# Reading a Nanobody Interface, One Replacement at a Time

The target is a DUF4426 domain-containing protein from Oleiagrimonas, and the binder is a nanobody. Every structure and every verdict on binding here is computed, a model's estimate of interface quality with no laboratory measurement behind it.

Target sequence: MRSTRFRVAFGLIAGCLLSTAALAGNGVWTQGDLQIRYNALPATALPASSAQQLGVKHDSHQGLLNILVTRGKDGAETSLPADIQARAMTEAGSPVRIRVREVKDDNGISYLGVFTIRHSGTLRFDLDVTPRGAASQHIQFQHAFVVD

Starting design, the first current lead, with residues numbered sequentially along each chain: QVQLQESGGGLVAAGGSLRLSCAASGNTAFIYIMGWYRQAPGKERELVASISRFGSTKYADSVKGRFTISRDNAKNTVYLAMASLKPEDTAVYYCAASNLWLLLSWSGLTEDYAYWGQGTQVTVSS

A model of the two together, with the target as the first chain:
């Protein structure tokens, strides 16, 4: 019988339970008024014009990881800068390097991770997100990719 | 999946006012931009107004000063308050939402929006 630690580890290390579905590459991690939103997608899921503006190849072998950190509630939400380390691993245990950069505009700050998808399959992501003025958060999720 | 449901359209006399509502449901956590587009018969669909999750707005020049877009993030609802309506404002009004999370420049192109409502008719009589 597997030990359930959800109730014991409350508040220390928060897995994103809402977004751990095998086919979903997105989720929201929340503690108080701090929220971390993450989304993994192939670059072909963007419109071609958006990929061009980001300077990314519009190609099924290019993967994107989008991370947005916010604080606040009900229309007073603002984005926060964060230190982000992101890693992924294939089902076979091979590491996938993710290069993360800041994306900033008039509205605030988000983060874009870029990685290569060599073969169709599921990647497991490990994120360490340290919002400015807050403790580091560890987030794990999976996403399945299809490439040609 | 995200579903968008418009309401508040109808017939109104020139100079009158209407308030459109668009409620989003489903997986709304990744909606960044919501907006209103309109299409008159024989014309291309055009941006009316858009609003980001953080309250940044854009307006078509033809509606500036007369229309106000607003957003209630807790209800996942966007509103268009339309005042000083003119016969030229007669169109089907569509709610749209982007599934792009990235804080990119918003072009207003219809291809930037992944989700669309069914539309609501606004008719302004002269």
């Amino acid at each position: 019988m597997r030990s359930t630690r959800f109730r014991v580890a409350f508040g220390l290390i928060a897995g994103c339970l809402l977004s751990t579905a095998a086919l979903a590459g997105n989720g929201v991690w929340t503690q108080g008024d701090l929220q971390i939103r993450y989304n993994a997608l192939p670059a072909t899921a963007l419109p071609a014009s958006s990929a061009q503006q980001l300077g990314v190849k519009h190609d099924s072998h290019q993967g994107l990881l989008n991370i947005l950190v916010t604080r606040g509630k009900d229309g007073a939400e603002t984005s926060l800068p964060a230190d982000i380390q992101a890693r992924a691993m294939t089902e076979a245990g091979s590491p996938v390097r993710i290069r993360v950069r800041e994306v900033k505009d008039d509205n605030g700050i988000s983060y874009l991770g870029v990685f290569t998808i060599r073969h169709s399959g599921t990647l497991r992501f490990d994120l360490d997100v340290t919002p400015r003025g807050a403790a580091s958060q560890h987030i794990q999720f999976q996403h399945a990719f299809v490439v040609d | 999946q995200v579903q968008l449901q418009e309401s508040g359209g109808g017939l109104v006399a020139a100079g009158g006012s209407l308030r459109l509502s668009c409620a989003a449901s489903g997986n709304t956590a990744f909606i960044y931009i919501m907006g209103w587009y309109r299409q008159a018969p024989g014309k291309e669909r055009e941006l009316v107004a858009s609003i980001s999750r953080f309250g940044s707005t854009k307006y078509a020049d033809s509606v500036k000063g007369r229309f106000t877009i607003s957003r209630d993030n807790a209800k996942n609802t966007v509103y268009l308050a339309m005042a000083s309506l003119k016969p030229e404002d007669t169109a089907v009004y569509y709610c749209a939402a982007s599934n792009l999370w990235l804080l990119l420049s918003w072009s207003g192109l219809t291809e930037d929006y992944a989700y669309w409502g069914q539309g609501t008719q606004v008719t302004v009589s002269s």

## 1. Phe54Tyr + Leu100Phe

Does the Phe54Tyr + Leu100Phe variant bind the target less well than the current lead?

Prediction: yes, less well. In the lead, Phe54 in CDR2 lies against the target's Leu68, Thr70, Glu77, Thr78 and Asn107, while Leu100 in CDR3 rests on the target's Leu46. With both replaced, the model settles on no trustworthy pose. Tyrosine's added hydroxyl may suit the greasy part of this site poorly, but the pair is tested together, so neither replacement can be blamed alone. The lead stays.

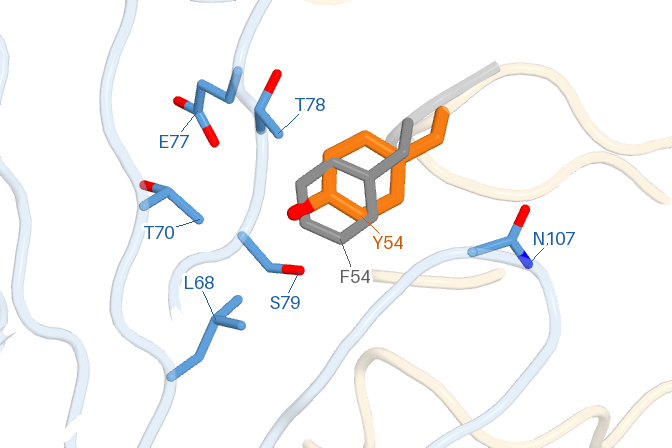
Close-up of Phe54Tyr near the target's Leu68, Thr70, Glu77, Thr78, Ser79 and Asn107, with the old side chain in gray, the new one in orange and target residues in blue. Throughout, dashed lines are the polar contacts of just the one model drawn; the text goes by what most predictions agree on, which may be fewer bonds.

## 2. Phe30Ser

What's the binding verdict on Phe30Ser?

Prediction: unfavorable, with weaker binding. Phe30 sits in CDR1 and covers the target's Asn26, Gly27 and Asn39. The serine version yields no pose the model trusts. Serine is small and polar, so it probably cannot cover the same surface. The lead is unchanged.

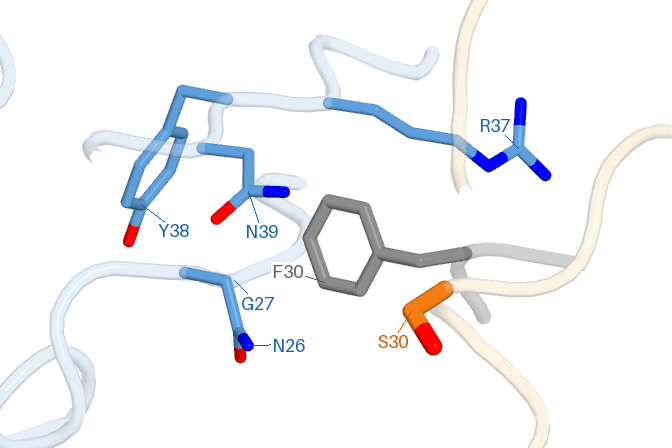
Close-up of Phe30Ser with the target's Asn26, Gly27, Arg37, Tyr38 and Asn39.

## 3. Phe54Trp + Leu104Asp

Does Phe54Trp + Leu104Asp reduce the binder's affinity for the target?

Prediction: yes, affinity seems to decrease. Phe54 makes the broad CDR2 contact seen in the first trial, and Leu104 in CDR3 packs against the target's Leu54. Neither new side chain is placed reliably. Aspartate brings a negative charge to a spot where leucine met leucine, a likely mismatch, though the larger tryptophan could also contribute. The lead stays.

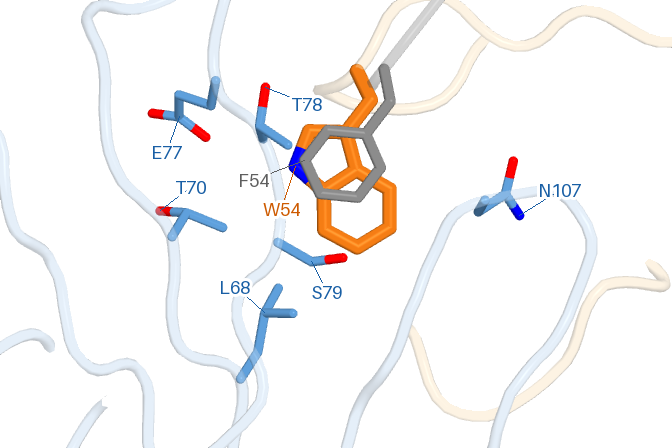
Close-up of Phe54Trp with the target's Leu68, Thr70, Glu77, Thr78, Ser79 and Asn107.

## 4. Arg53Glu

Does the Arg53Glu variant bind the target less well than the current lead?

Prediction: yes, less well. Arg53 in CDR2 forms a salt bridge with the target's Glu77, despite having the target's Arg37, a like charge, close by. Glutamate reverses the binder's charge, and no dependable pose emerges. The likely cost is the lost attraction to Glu77, now replaced by a negative charge facing another. The lead keeps Arg53.

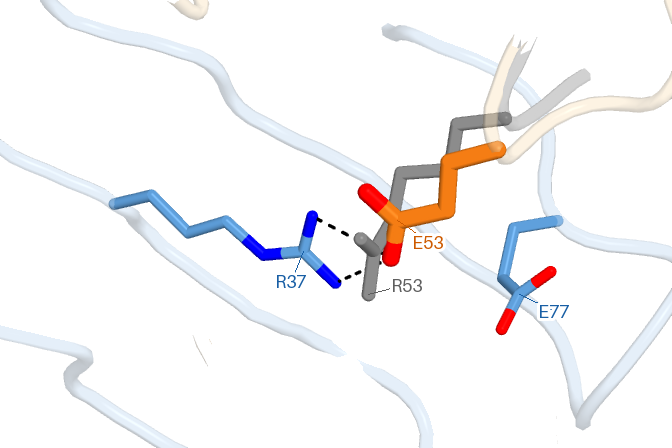
Close-up of Arg53Glu with the target's Arg37 and Glu77.

## 5. Leu104Pro

What's the binding verdict on Leu104Pro?

Prediction: indifferent, with no real change. Leu104 in CDR3 packs on the target's Leu54. Proline gives that up for light touches on the target's Gln53, Asp105 and Asn107. The leucine contact therefore seems to matter little in this design. With no gain, the replacement is not carried forward.

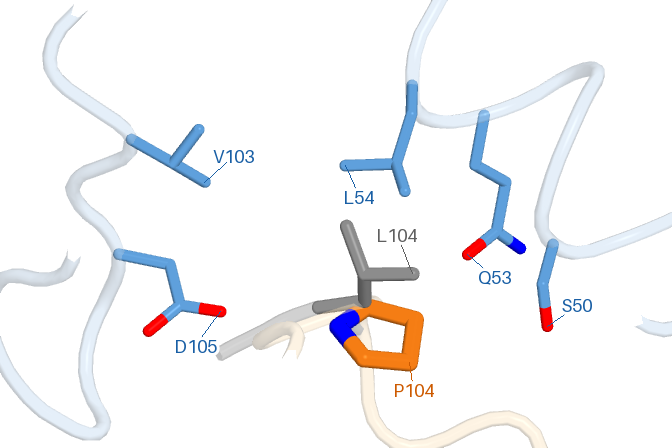
Close-up of Leu104Pro with the target's Ser50, Gln53, Leu54, Val103 and Asp105.

## 6. Trp106Gln

Does Trp106Gln reduce the binder's affinity for the target?

Prediction: no, affinity seems steady. Trp106, near the far end of CDR3, only grazes the target's Asn107 at this stage, and glutamine makes no lasting contact at all. Little is there to lose, which probably explains the flat result. The lead retains Trp106.

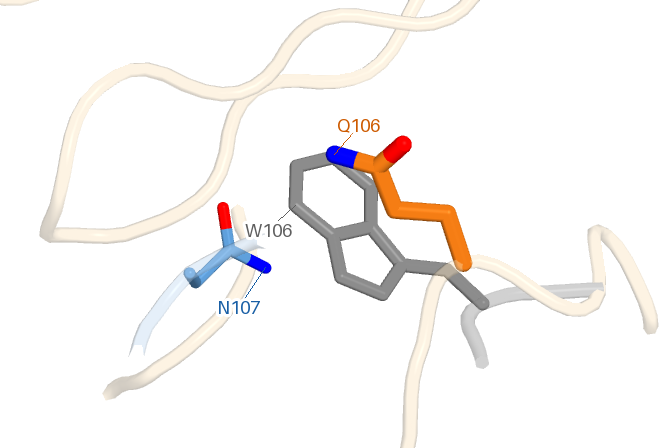
Close-up of Trp106Gln with the target's Asn107.

## 7. Leu100Trp + Trp101Phe

Does the Leu100Trp + Trp101Phe variant bind the target less well than the current lead?

Prediction: no, it binds better. Both positions are in CDR3. Residue 100 previously met only the target's Leu46; as tryptophan it also reaches the target's Leu41 and Asn66. Residue 101 previously packed on Arg37, Asn66 and Leu68; as phenylalanine it adds Tyr38, Asn39 and Ile67. The wider nonpolar contact may explain the gain, but the two share the credit. Both are carried forward in a new lead.

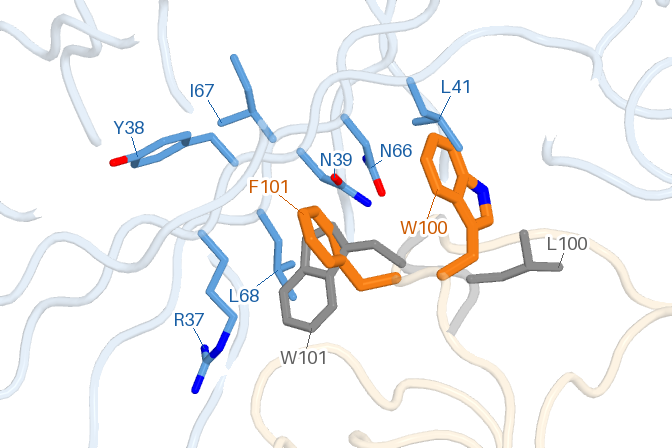
Close-up of Trp101Phe and Leu100Trp with the target's Arg37, Tyr38, Asn39, Leu41, Asn66, Ile67 and Leu68.

## 8. Phe54Gly

What's the binding verdict on Phe54Gly?

Prediction: unfavorable, with far weaker binding. In the new lead, Phe54 covers the target's Leu68, Thr70, Glu77, Thr78, Ser79 and Asn107. Glycine has no side chain to cover any of them, and the model finds no reliable pose. This replacement is tested alone, so the large loss belongs to position 54. The lead stays.

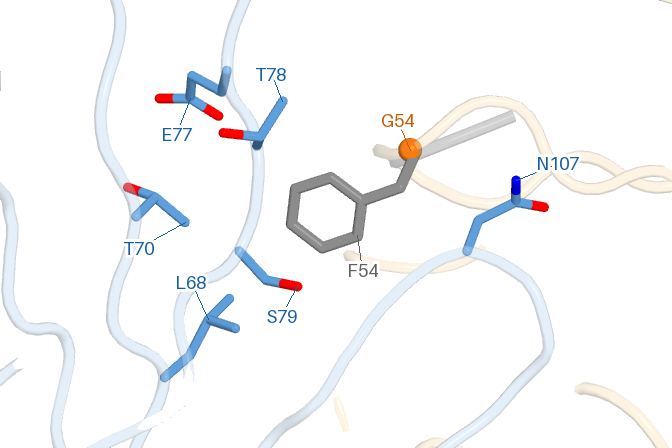
Close-up of Phe54Gly, laid onto the earlier design's pose, with the target's Leu68, Thr70, Glu77, Thr78, Ser79 and Asn107.

## 9. Tyr32Phe + Phe54Asn

Does Tyr32Phe + Phe54Asn reduce the binder's affinity for the target?

Prediction: yes, affinity seems to decrease greatly. Tyr32 in CDR1 hydrogen-bonds to the target's Asp105, and Phe54 holds its broad patch. Phenylalanine lacks the hydroxyl for that bond, while asparagine is smaller and polar where an aromatic ring was. Either change could hurt, and this pair cannot separate them. No confident placement results, and the lead stands.

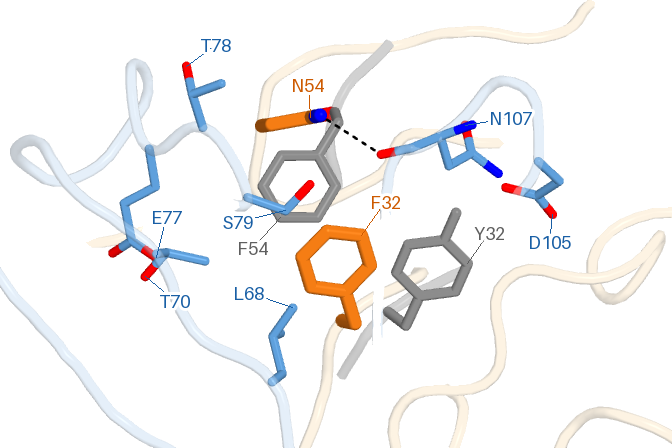
Close-up of Phe54Asn and Tyr32Phe with the target's Leu68, Thr70, Glu77, Thr78, Ser79, Asp105 and Asn107.

## 10. Ser56Arg

Does the Ser56Arg variant bind the target less well than the current lead?

Prediction: no, just as well. Ser56 in CDR2 makes slight contact with the target's Asn107. Arginine hydrogen-bonds to that residue and packs on it, but Phe54 loses its contact with the target's Thr78. The local gain may be offset by that loss. Ser56 remains in the lead.

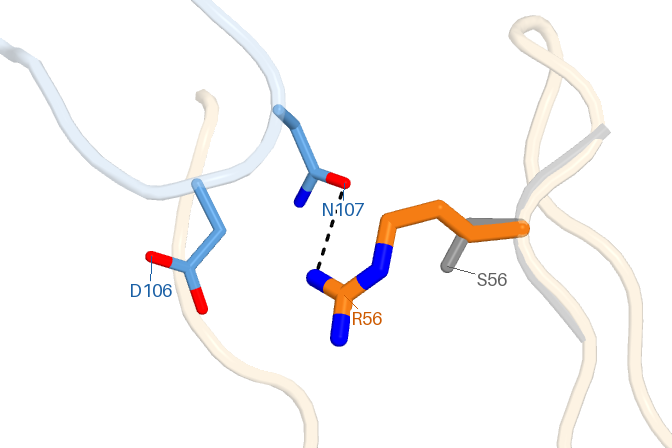
Close-up of Ser56Arg, with the old binder laid onto the new pose, and the target's Asp106 and Asn107.

## 11. Leu103Pro

What's the binding verdict on Leu103Pro?

Prediction: favorable, with far stronger binding. Leu103 in CDR3 packs on the target's Gly108, Ile109 and Ser110, and its backbone hydrogen-bonds to Ser110. Proline gives these up and packs on the target's Val103 and Lys104. Elsewhere, Phe30 gains Val28, Trp100 gains Leu64, and Ser56 bonds to the backbone of Asn107, while Leu104 loses Leu54. The benefit may come from this wider resettling, though the contacts alone don't account for its size. Leu103Pro is carried forward in a new lead.

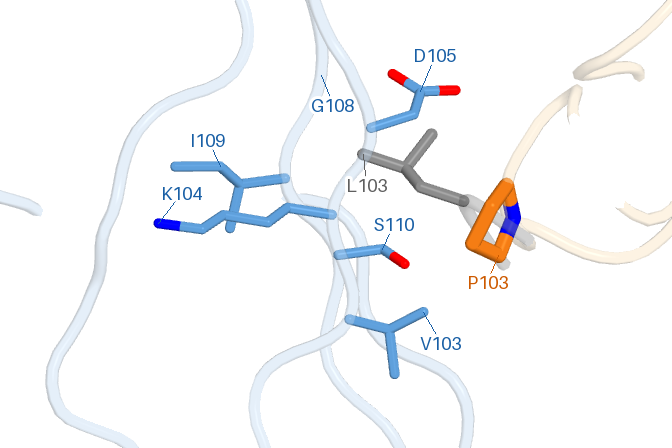
Close-up of Leu103Pro with the target's Val103, Lys104, Asp105, Gly108, Ile109 and Ser110.

## 12. Tyr32Phe + Phe54Leu

Does Tyr32Phe + Phe54Leu reduce the binder's affinity for the target?

Prediction: yes, affinity seems to decrease. Residue 32 packs on the target's Leu68 before and after. Phe54, which now also reaches Gly108 and makes a backbone hydrogen bond to Asn107, gives way to a leucine that touches its old neighbors only lightly. Arg53 gains packing on Arg37, but Ser56 loses its bond to the backbone of Asn107 and Trp106 loses Gln53. Leucine is nonpolar but lacks an aromatic ring, which may be why it covers the patch less well. The lead stays.

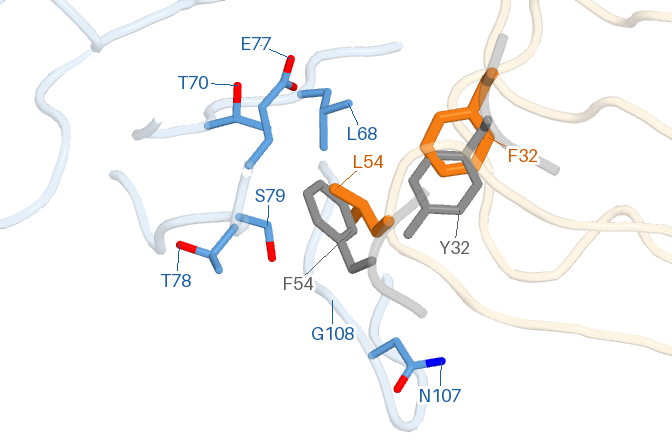
Close-up of Phe54Leu and Tyr32Phe with the target's Leu68, Thr70, Glu77, Thr78, Ser79, Asn107 and Gly108.

## 13. Trp100Leu

Does the Trp100Leu variant bind the target less well than the current lead?

Prediction: no, it binds better. This puts the starting residue back at position 100, now beside Phe101 and Pro103. Trp100 packs on the target's Leu41, Ala45, Leu46, Leu64 and Asn66; leucine keeps only Leu41 and Leu46. Fewer contacts don't explain a gain, though a smaller nonpolar side chain may simply be enough here. Leu100 is carried forward in a new lead.

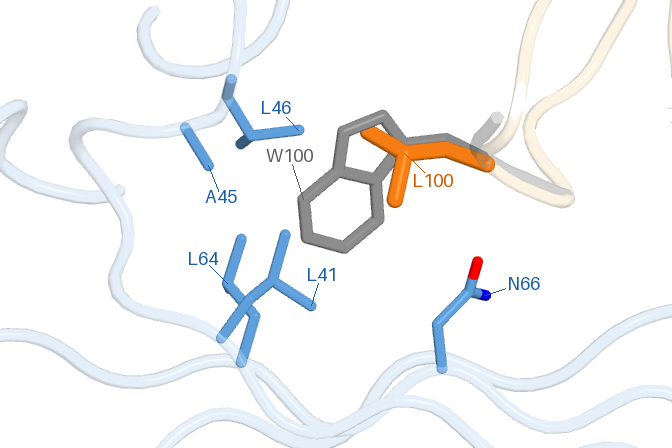
Close-up of Trp100Leu with the target's Leu41, Ala45, Leu46, Leu64 and Asn66.

## 14. Phe30Tyr + Asn99Tyr

What's the binding verdict on Phe30Tyr + Asn99Tyr?

Prediction: unfavorable, with far weaker binding. Phe30 now packs on the target's Asn26, Gly27, Val28 and Arg37, whereas Asn99 in CDR3 makes only slight contact with Asn39. Neither tyrosine is placed with confidence. The added bulk at 99 or the hydroxyl at 30 might disturb the fit, and the pair leaves this open. The lead is unchanged.

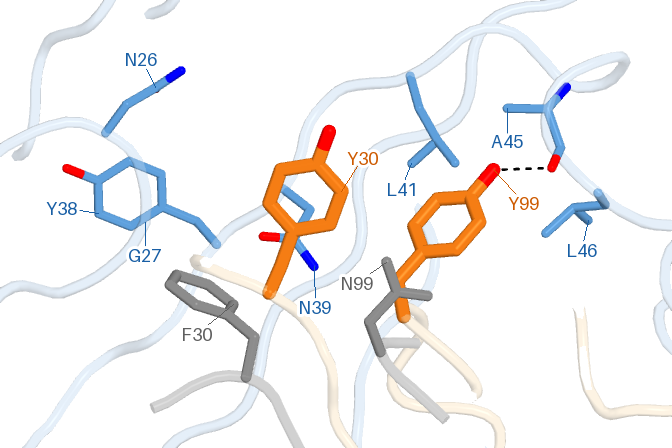
Close-up of Phe30Tyr and Asn99Tyr with the target's Asn26, Gly27, Tyr38, Asn39, Leu41, Ala45 and Leu46.

## 15. Phe30Tyr + Ser56Gln

Does Phe30Tyr + Ser56Gln reduce the binder's affinity for the target?

Prediction: yes, affinity seems to decrease greatly. Tyr30 gains hydrogen bonds to Asn26 and the backbone of Gly27, but loses packing on Val28 and Arg37. Ser56 had bonded to Asp105 and Asn107; Gln56 bonds to the backbones of Asp106 and Asn107 instead. Phe54 also loses Gly108, and Trp106 loses Val103. New polar contacts evidently don't make up for the losses in this model. The lead stays.

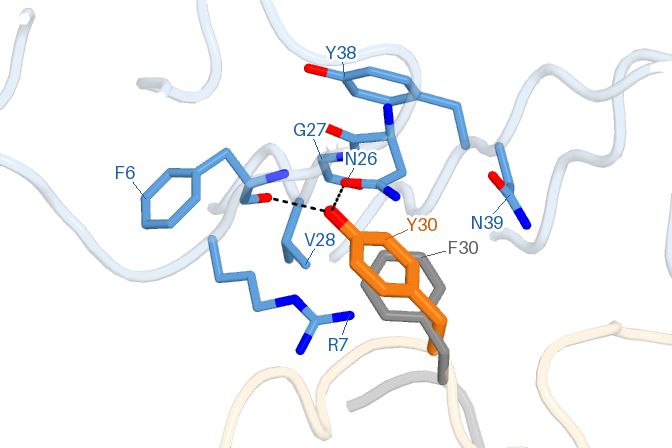
Close-up of Phe30Tyr with target residues including Asn26, Gly27, Val28, Tyr38 and Asn39.

## 16. Pro103Tyr + Trp106Thr

Does the Pro103Tyr + Trp106Thr variant bind the target less well than the current lead?

Prediction: yes, far less well. Pro103 packs on the target's Val103 and Lys104; Tyr103 packs on Asp105 instead. Trp106, now hydrogen-bonded to Gln53 and packed on Gln53, Leu54 and Val103, becomes a threonine with no steady contact. Leu100 and Leu102 gain some packing, but Phe30 loses Val28 and Arg37, and Tyr32 loses Leu68. Threonine is probably too small to replace tryptophan's coverage, though the blame remains shared. The lead stands.

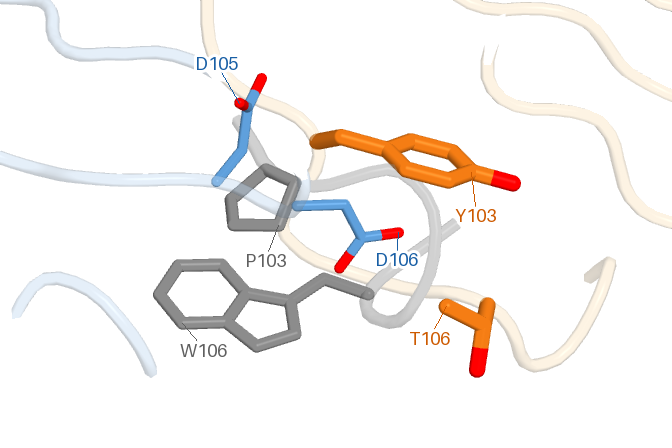
Close-up of Trp106Thr and Pro103Tyr, with the old binder laid onto the new pose, and the target's Asp105 and Asp106.

## 17. Arg53Val

What's the binding verdict on Arg53Val?

Prediction: unfavorable, with far weaker binding. Arg53 still pairs with the target's Glu77. Valine has no charge to do so and makes no steady contact, and the whole pose shifts: Pro103 gains Asp105, while Phe30 loses Arg37 and Phe54 loses Gly108. Losing the salt bridge is the likeliest reason, as it also fits the glutamate result. Arg53 remains in the lead.

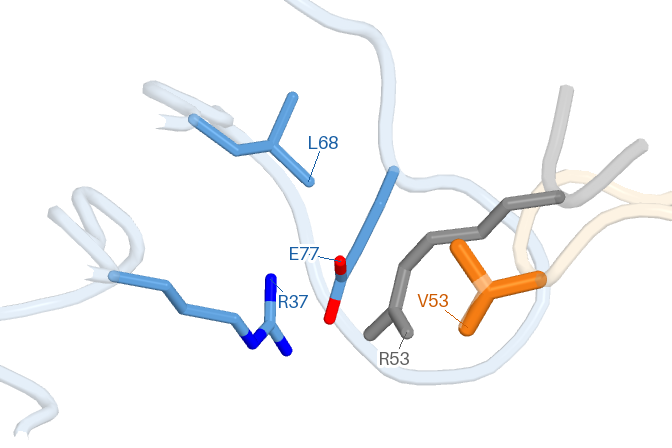
Close-up of Arg53Val with the target's Arg37, Leu68 and Glu77.

## 18. Phe30Lys

Does Phe30Lys reduce the binder's affinity for the target?

Prediction: yes, affinity seems to decrease greatly. Lysine only brushes the target's Asn26 and Val28, where phenylalanine packed on those two plus Gly27 and Arg37. Phe101 gains Tyr38 and Pro103 gains Asp105, but Leu104 loses its backbone bond to Asp105, and Trp106 loses Gln53 and Leu54. A positive charge near Arg37 is a plausible problem, along with the lost aromatic ring. The lead keeps Phe30.

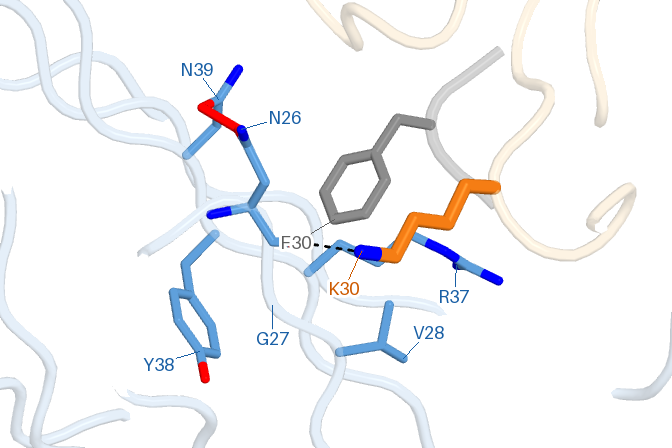
Close-up of Phe30Lys with the target's Asn26, Gly27, Val28, Arg37, Tyr38 and Asn39.

## The best design overall

The best prediction belongs to the lead set by Trp100Leu. It differs from the starting design by Trp101Phe + Leu103Pro, with Leu100 restored, and is predicted to bind far better than the start.

Final design: QVQLQESGGGLVAAGGSLRLSCAASGNTAFIYIMGWYRQAPGKERELVASISRFGSTKYADSVKGRFTISRDNAKNTVYLAMASLKPEDTAVYYCAASNLFLPLSWSGLTEDYAYWGQGTQVTVSS

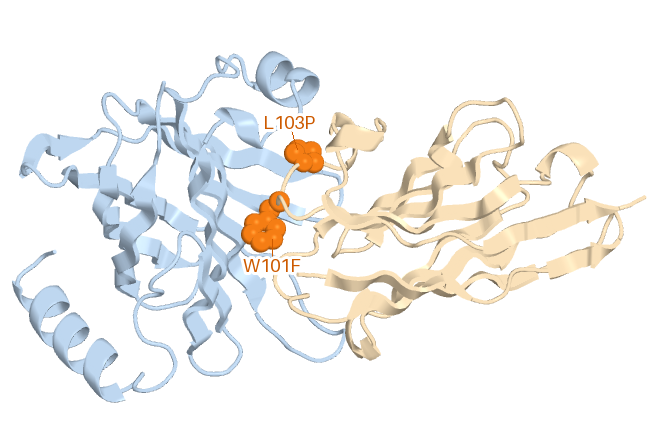
The whole final complex, with the target in pale blue, the binder in pale orange and the side chains that differ from the start as orange spheres.

## What this target wants from a binder

The predictions favor an aromatic anchor at each end of the interface. Position 54 wants phenylalanine over the target's Leu68, Thr70 and Glu77 to Asn107 surface: glycine alone fails badly, and tyrosine, tryptophan, asparagine and leucine all appear in weaker pairs. Position 30 also wants phenylalanine, against Asn26, Gly27, Val28 and Arg37; serine and lysine each weaken binding alone, and tyrosine does so in two pairs.

Between them, position 53 wants a positive charge for Glu77, so avoid neutral or negative replacements. In CDR3, the predictions favor proline at 103 and a modest nonpolar leucine at 100. Phenylalanine at 101 belongs to the best design, but its own share is never isolated. Tryptophan at 106 looks dispensable early and better engaged later, when its loss is tested only alongside that of Pro103. Positions 56 and 104 tolerate some change: arginine at 56 and proline at 104 are neutral in earlier leads, while glutamine at 56 and aspartate at 104 appear only in weaker pairs.

Above all, avoid trading broad nonpolar cover for a few polar contacts, and don't judge a replacement by its number of contacts alone.